Substitutions in a minibinder against a Crp/Fnr family regulator

The target is a Crp/Fnr family transcriptional regulator from a Caldilineaceae bacterium.

Target sequence: MKRVYRRGELIVIAPDAVLEIEQGVVIKTVIHLDGAEVLLGFHGAGQIITPHPEDSCHIQLCAHTEVHAQIVSWRAAGQMAELPNRLRAQIWQQEAWAAMQARPAYEERLLGILSLLAEQFGHPHQDGALIDLRITHQQLASAIGATRTTVTRLLSDLRRRQLITTQGSGNQERICLHQAPHSLHI

Starting binder sequence: MKLSKKEKKEKKKHKKRMKIILNNYLKTAEKYTELLADAGLDDDAEWIDNRGNRWHKRDMAKLD

Modelled complex:
């Protein structure tokens, strides 16, 4: 069954279904009962989202862009093309996110997350990769476990060091991740 | 170099966040394994076993 989700719409998947994204991006967040918010990642075109039962944490799925999707019954999911390979790639991507989020320094977490986003949503732009995804400072804060103010300062420092550039402002901002100057490459 | 009280608090906060992240990773892996098993495709799953552990040659040995 085809579905269209508007930007900002919450996505709820029935326990006996999976969602296949055809176009657009879904953001996945955990909201812990104590108010902690953890950004777990983004799902793009070709990816599959399974239902997740609640425990002490609430999984929130939100249309980050307009999303075009297929609702597939759980029992019919085995007919999806390359299901084992697609799920393997998705779990490895989530593992890579967790590895970047585990790094001890906020800057290392931020650069790691930006690198993964550039890999998934980036395309060539000047001397780097323009991340074709509008990401707020609050979303980056939720990804790395920092305050929004800390992320804003980190991004300003990365810009001063020419490791990133930015296009636009506010919630329209896009980040271009650049290769470090030659002396910083190692 | 000594850790301030603030830095020790930040390390505890980080460990709690990583527990949340890793628990979600394991729950996701369990769900994918369940989906593949229900679809009859779990024989080809090299990445997650029935207990959510990372898959290695152990399950490949069953194909000998």
């Amino acid at each position: 069954m085809k579905r269209v989700y508007r930007r900002g719409e919450l996505i709820v998947i029935a326990p006996d279904a999976v969602l296949e994204i055809e176009q657009g991006v879904v953001i996945k967040t955990v909201i812990h009962l104590d108010g902690a918010e953890v950004l777990l990642g983004f799902h793009g075109a070709g990816q599959i989202i399974t239902p997740h039962p609640e425990d002490s944490c609430h999984i929130q799925l939100c249309a980050h862009t307009e999303v075009h999707a297929q609702i597939v019954s759980w029992r019919a999911a085995g007919q999806m093309a390359e299901l084992p390979n697609r799920l393997r790639a998705q779990i490895w991507q989530q593992e890579a996110w967790a590895a970047m989020q585990a790094r001890p320094a906020y800057e290392e977490r931020l650069l790691g997350i930006l690198s993964l986003l550039a890999e998934q949503f980036g395309h060539p732009h000047q001397d780097g990769a323009l991340i074709d995804l509008r990401i707020t400072h609050q979303q980056l804060a939720s990804a790395i476990g920092a305050t929004r103010t800390t992320v804003t300062r980190l991004l300003s420092d990365l810009r001063r060091r020419q490791l990133i550039t930015t296009q636009g402002s506010g919630n329209q901002e896009r980040i271009c991740l650049h290769q470090a100057p030659h002396s910083l490459h190692i | 170099m000594k850790l301030s009280k603030k830095e020790k608090k930040e390390k505890k906060k980080h460990k709690k966040r990583m527990k949340i992240i890793l628990n979600n990773y394991l729950k996701t892996a369990e769900k994918y394994t369940e989906l593949l098993a229900d679809a009859g495709l779990d024989d080809d799953a090299e990445w997650i076993d029935n207990r959510g552990n990372r898959w290695h040659k152990r399950d490949m040995a069953k194909l000998d």

All structures and binding outcomes below are computed predictions, not measurements.

1. The first design combines R17W and R54Y. Binder R17, in helix 1, touches target V38 and G145 and hydrogen-bonds to the S142 backbone; binder R54, in helix 2, forms a salt bridge with target E95. The variant's predicted interaction roughly keeps the strength of the starting design, which remains the running best. W17 spreads over target V38, Q101, R109 and A143 through G145, hydrogen-bonding to the Q101 backbone, while Y54 makes no lasting contact. The broader packing may offset the lost salt bridge.

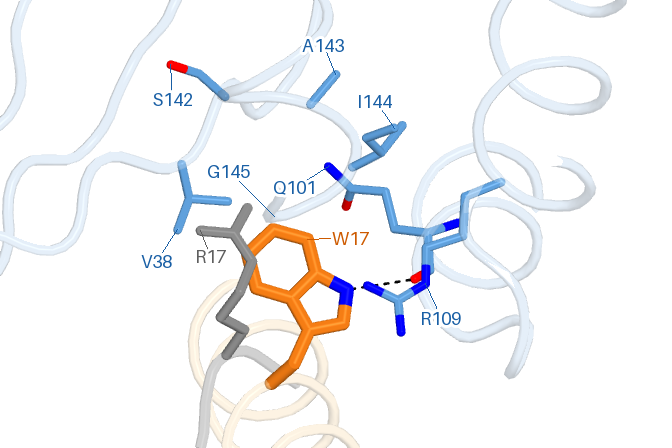
R17W beside target V38, Q101, R109 and S142 through G145, with the old side chain gray, the new one orange and target residues blue. In every panel, a dashed line is a polar contact in that particular model; the description keeps to bonds found in a majority of the models.

2. E10V replaces a helix 1 glutamate that hydrogen-bonds to target Y106, and R17H replaces the arginine beside target V38 and S142. Predicted binding goes down sharply, and the pair is dropped. The model cannot place this binder reliably, so its contacts are unknown. Valine cannot make the side-chain hydrogen bond and histidine lacks arginine's reach, but their effects cannot be separated.

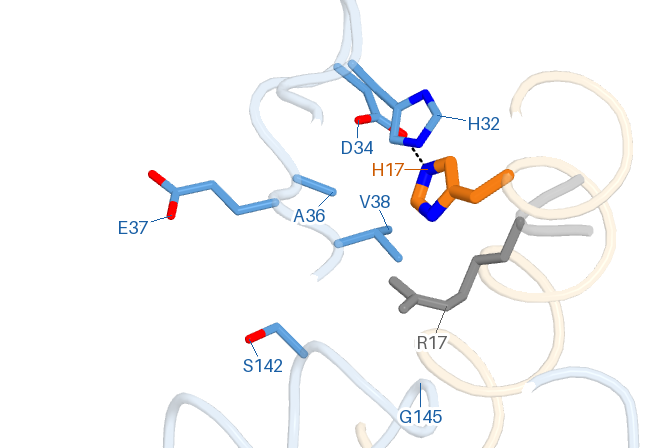
R17H with nearby target residues, including V38, S142 and G145.

3. L35I and W47F come next. Binder L35, late in helix 1, nestles among target V18, W74, A77 and L83, while binder W47, in helix 2, rests against target R88. Computed affinity turns out lower, and neither substitution is kept. I35 touches only W74, and F47 loses hold of the target. Isoleucine branches close to the backbone and may fill the pocket less well, though the smaller ring at 47 could also contribute.

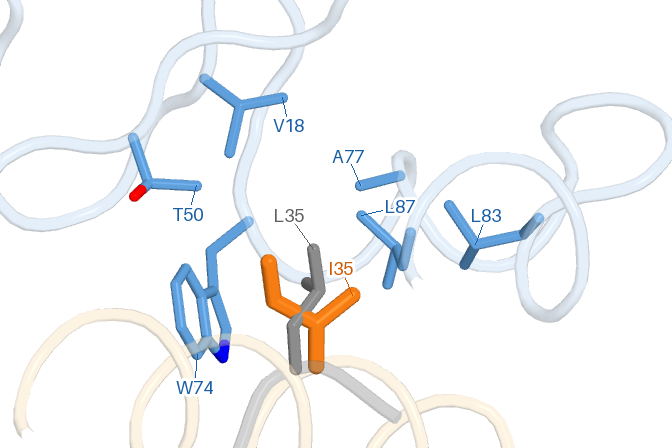
L35I among target V18, T50, W74, A77, L83 and L87.

4. Y32N changes a helix 1 tyrosine that lies against target T50, L87, Q90 and I91 and hydrogen-bonds to Q90. The substitution is expected to weaken the complex and is discarded. N32 retains only L87, and binder L41 loses target L83 and P84. A short polar side chain probably cannot replace a ring that covers nonpolar surface while delivering a hydroxyl to its edge.

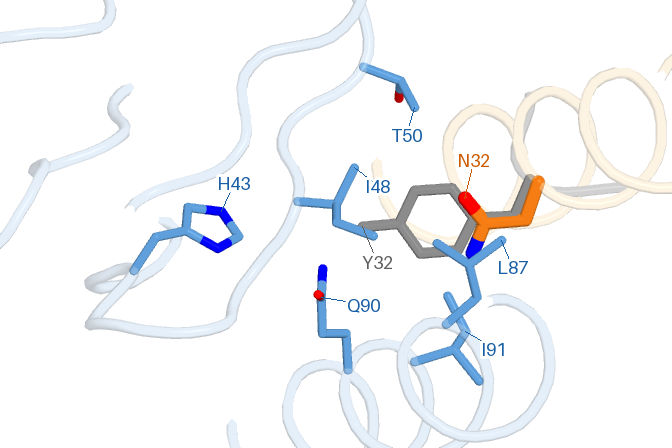
Y32N with nearby target residues, including T50, L87, Q90 and I91.

5. This design pairs R17Y with Y32T, replacing the arginine near target V38 and the tyrosine against target L87, Q90 and I91. Modelled affinity slips a long way, and the starting design stays. No trustworthy arrangement of the complex emerges. Losing the ring at 32 is a plausible cause, given design 4, but R17Y may share responsibility.

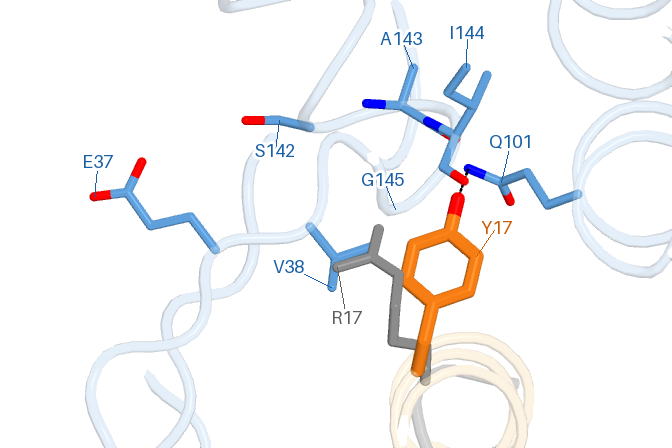
R17Y beside target E37, V38, Q101 and S142 through G145.

6. R17F again replaces the arginine near target V38, and Y25R replaces a helix 1 tyrosine touching target I91, Q94 and E95. The predicted effect is about neutral, and the pair is not adopted. F17 covers target V38, Q101 and A143 through G145. R25 keeps Q94 and E95 but leaves I91, as do binder T28 and A29. As in design 1, an aromatic residue at 17 may compensate for losses elsewhere.

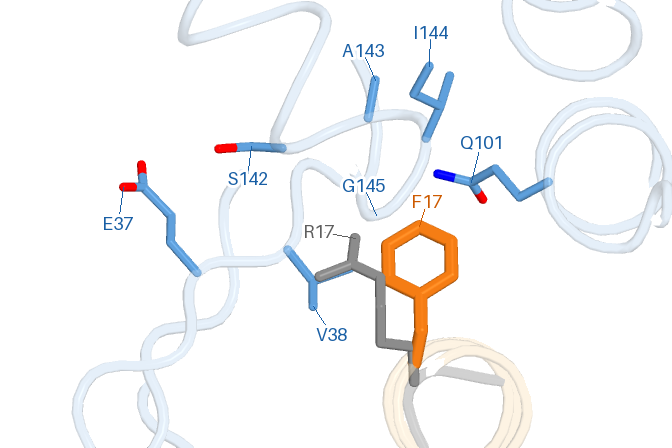
R17F beside target E37, V38, Q101 and S142 through G145.

7. L41F changes a binder loop residue touching target G78, L83 and P84, and W55Y changes a helix 2 residue with no persistent target contact. The modelled interaction gains strength, and this design becomes the running best. F41 touches only P84, but Y55 now meets target E95 and A98. Binder D44 gains contact with target P84 and a salt bridge to R88, and binder W47 reaches target W92. Closer engagement of helix 2 may explain the gain, though neither substitution can be credited alone.

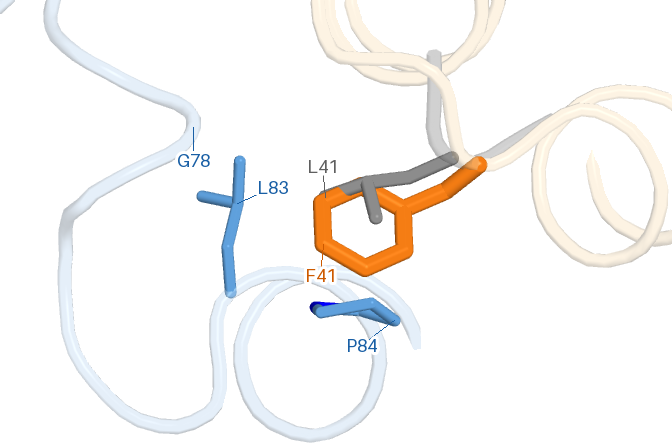
L41F beside target G78, L83 and P84.

8. Y32R and D44N are made on this new background. Binder Y32 lies against target T50, L87 and I91 and hydrogen-bonds to Q90 and Q94; binder D44 touches target P84 and pairs with R88. Predicted binding falls steeply, so both are dropped. The complex is too uncertain for contacts to be read. Putting a charge on a partly nonpolar patch and removing a salt bridge could each be costly.

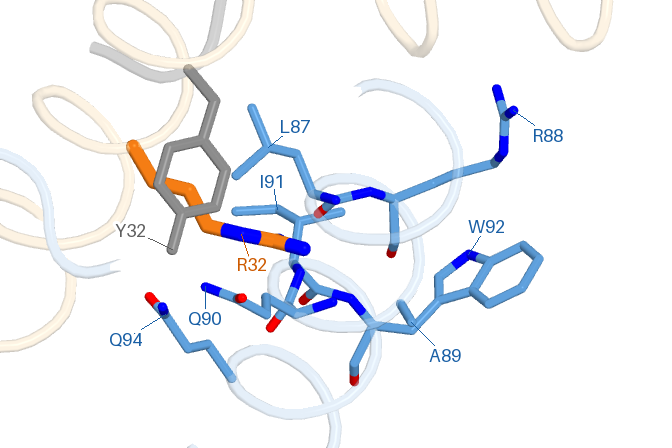
Y32R, laid onto the earlier design's pose, near target L87 through W92 and Q94.

9. I20H replaces a helix 1 isoleucine resting on V30 and H32 in a target strand. Affinity is computed to be lower, and the running best stands. H20 keeps target H32 but loses V30, and binder D44 and W47 lose target R88. A polar ring probably suits the valine surface less well than an aliphatic chain does.

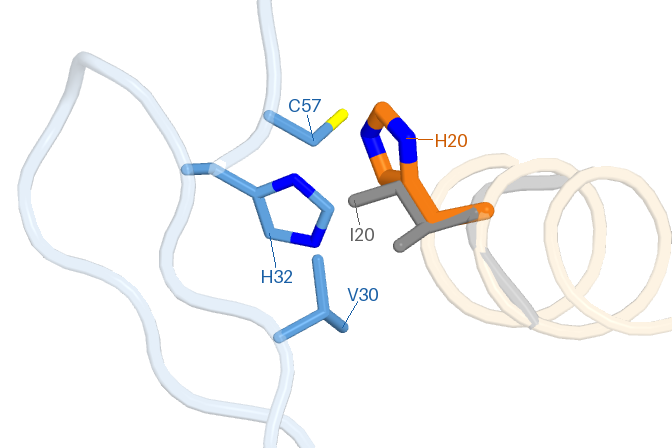
I20H beside target V30, H32 and C57.

10. L35A shortens the binder leucine in the pocket lined by target W74 and L83. This is expected to weaken the complex greatly, and it is not kept. A35 no longer reaches the target, and the hydrogen bond from binder D38 to target W74 disappears, as does the contact of binder Y32 with target Q90. This single substitution suggests that filling the pocket also steadies neighbouring contacts.

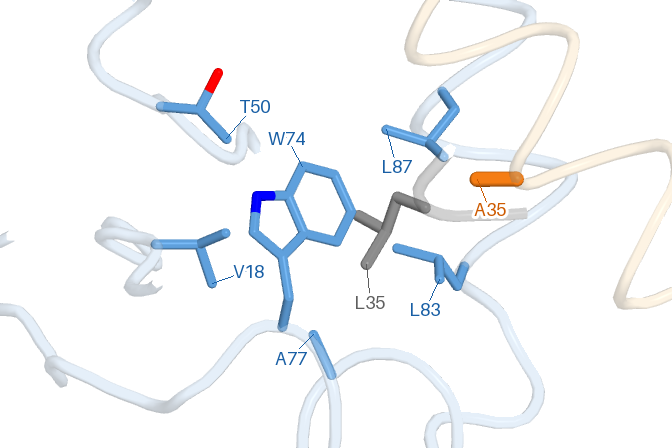
L35A among target V18, T50, W74, A77, L83 and L87.

11. H56Y changes a helix 2 residue that makes no sustained contact with the target. Predicted affinity climbs, and the design becomes the running best. Y56 also stays clear of the target, so direct contact does not explain the gain. Elsewhere, binder I20 reaches target V38, Y25 hydrogen-bonds to target E95 and K31 meets target T50, while L35 loses target A77 and W47 loses target I91. The effect may be indirect, through the binder's own fold.

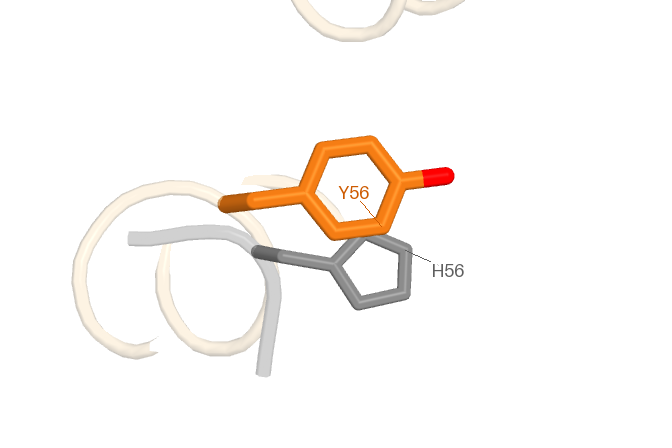
H56Y, with no target residue close enough to be drawn.

12. Y25N replaces the binder tyrosine that touches target I91 and E95 and hydrogen-bonds to the latter. The computed verdict is strongly detrimental, and the substitution is dropped. N25 engages only target Q94, where there is a backbone hydrogen bond, and binder I20 and K31 lose their recently gained contacts. Since arginine was tolerated here alongside R17F, length may matter more than the ring itself.

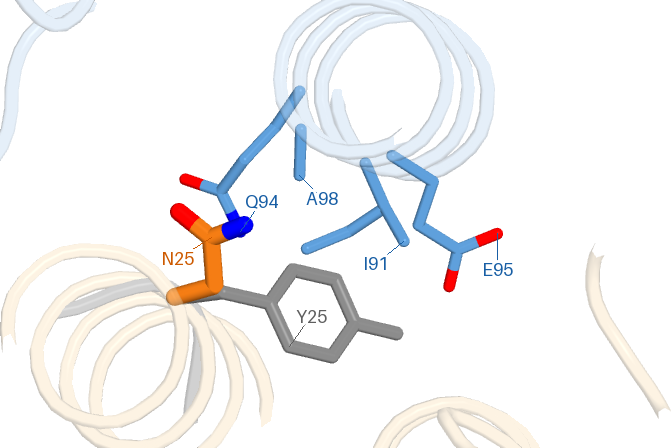
Y25N beside target I91, Q94, E95 and A98.

13. I21L and L35V both lie in helix 1. Binder I21 touches target V38, A98 and Q101, and binder L35 now touches target W74 and L83. The predicted interaction loses strength against the running best, which is retained. L21 gives up A98, V35 gives up L83, and binder K27 loses its salt bridge to target D55. Valine, like isoleucine, seems to reach too little of the pocket, although I21L may add to the loss.

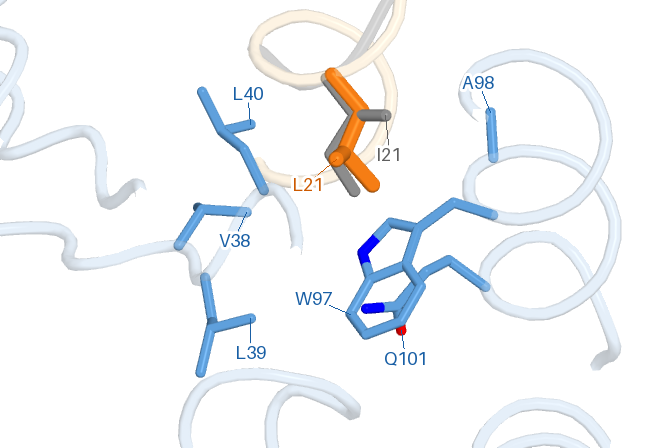
I21L beside target V38, L39, L40, W97, A98 and Q101.

14. K31V replaces a helix 1 lysine lying along target T50 and W74, and L35W replaces the leucine against target W74 and L83. Modelled binding goes down markedly, and neither is carried forward. V31 touches target H52 and W74. W35 contacts a wide area, including target V18, I48, A77 and L87, and hydrogen-bonds to the W74 backbone. However, binder Y25, K27 and D38 lose their polar links to target E95, D55 and W74, respectively. The bulky ring may shift the helix, or the lysine may be missed; more contact does not ensure a better prediction.

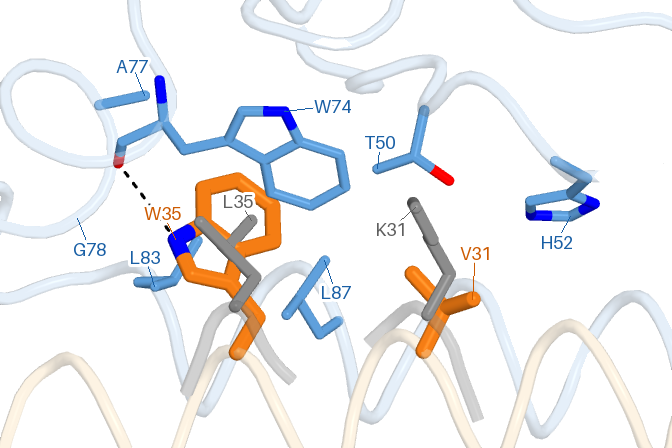
L35W and K31V near target T50, H52, W74, A77, G78, L83 and L87.

15. F41Y adds a hydroxyl to the binder loop residue resting against target P84. Predicted affinity turns out essentially unchanged, and F41 is retained. Y41 likewise touches only P84, suggesting that the ring makes the contact and the hydroxyl adds little.

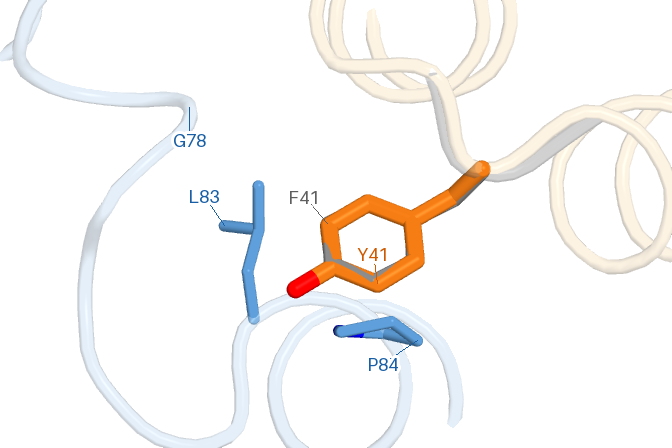
F41Y beside target G78, L83 and P84.

The best design overall is design 11, carrying L41F, W55Y and H56Y. It is predicted to bind far better than the starting design, with a confidently modelled interface.

Final binder sequence: MKLSKKEKKEKKKHKKRMKIILNNYLKTAEKYTELLADAGFDDDAEWIDNRGNRYYKRDMAKLD

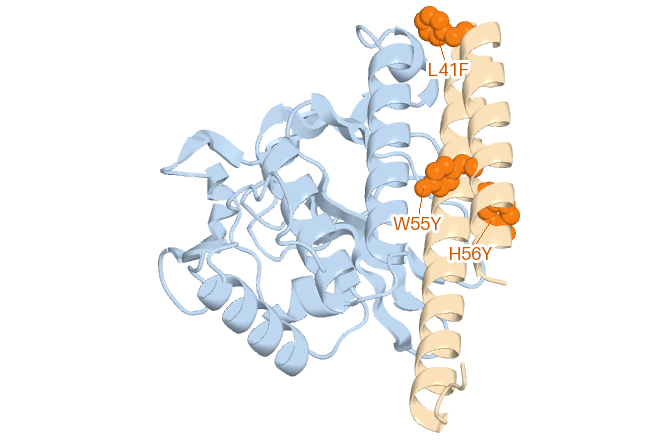
The final complex, with the target pale blue, the binder pale orange and side chains that differ from the start shown as orange spheres.

Against this target, the predictions favor a binder whose first helix presents well-fitted nonpolar and aromatic side chains. The clearest preferences are leucine at 35 for target W74 and L83, tyrosine at 32 for target L87, I91 and Q90, a long side chain such as tyrosine at 25 for target I91 and E95, and an aliphatic residue at 20 for target V30. Binder position 17 accepts tryptophan or phenylalanine in the pairs tried, without a net gain.

The predictions also favor phenylalanine or tyrosine at 41 beside target P84, together with tyrosines at 55 and 56. In that setting, helix 2 offers D44 to target R88, W47 to target R88 and W92, and R51 and Y55 to target E95. They disfavor short polar residues at 25 and 32, histidine at 20, and alanine at 35. Isoleucine, valine and tryptophan at 35 also warrant caution, although each was tried only alongside another substitution.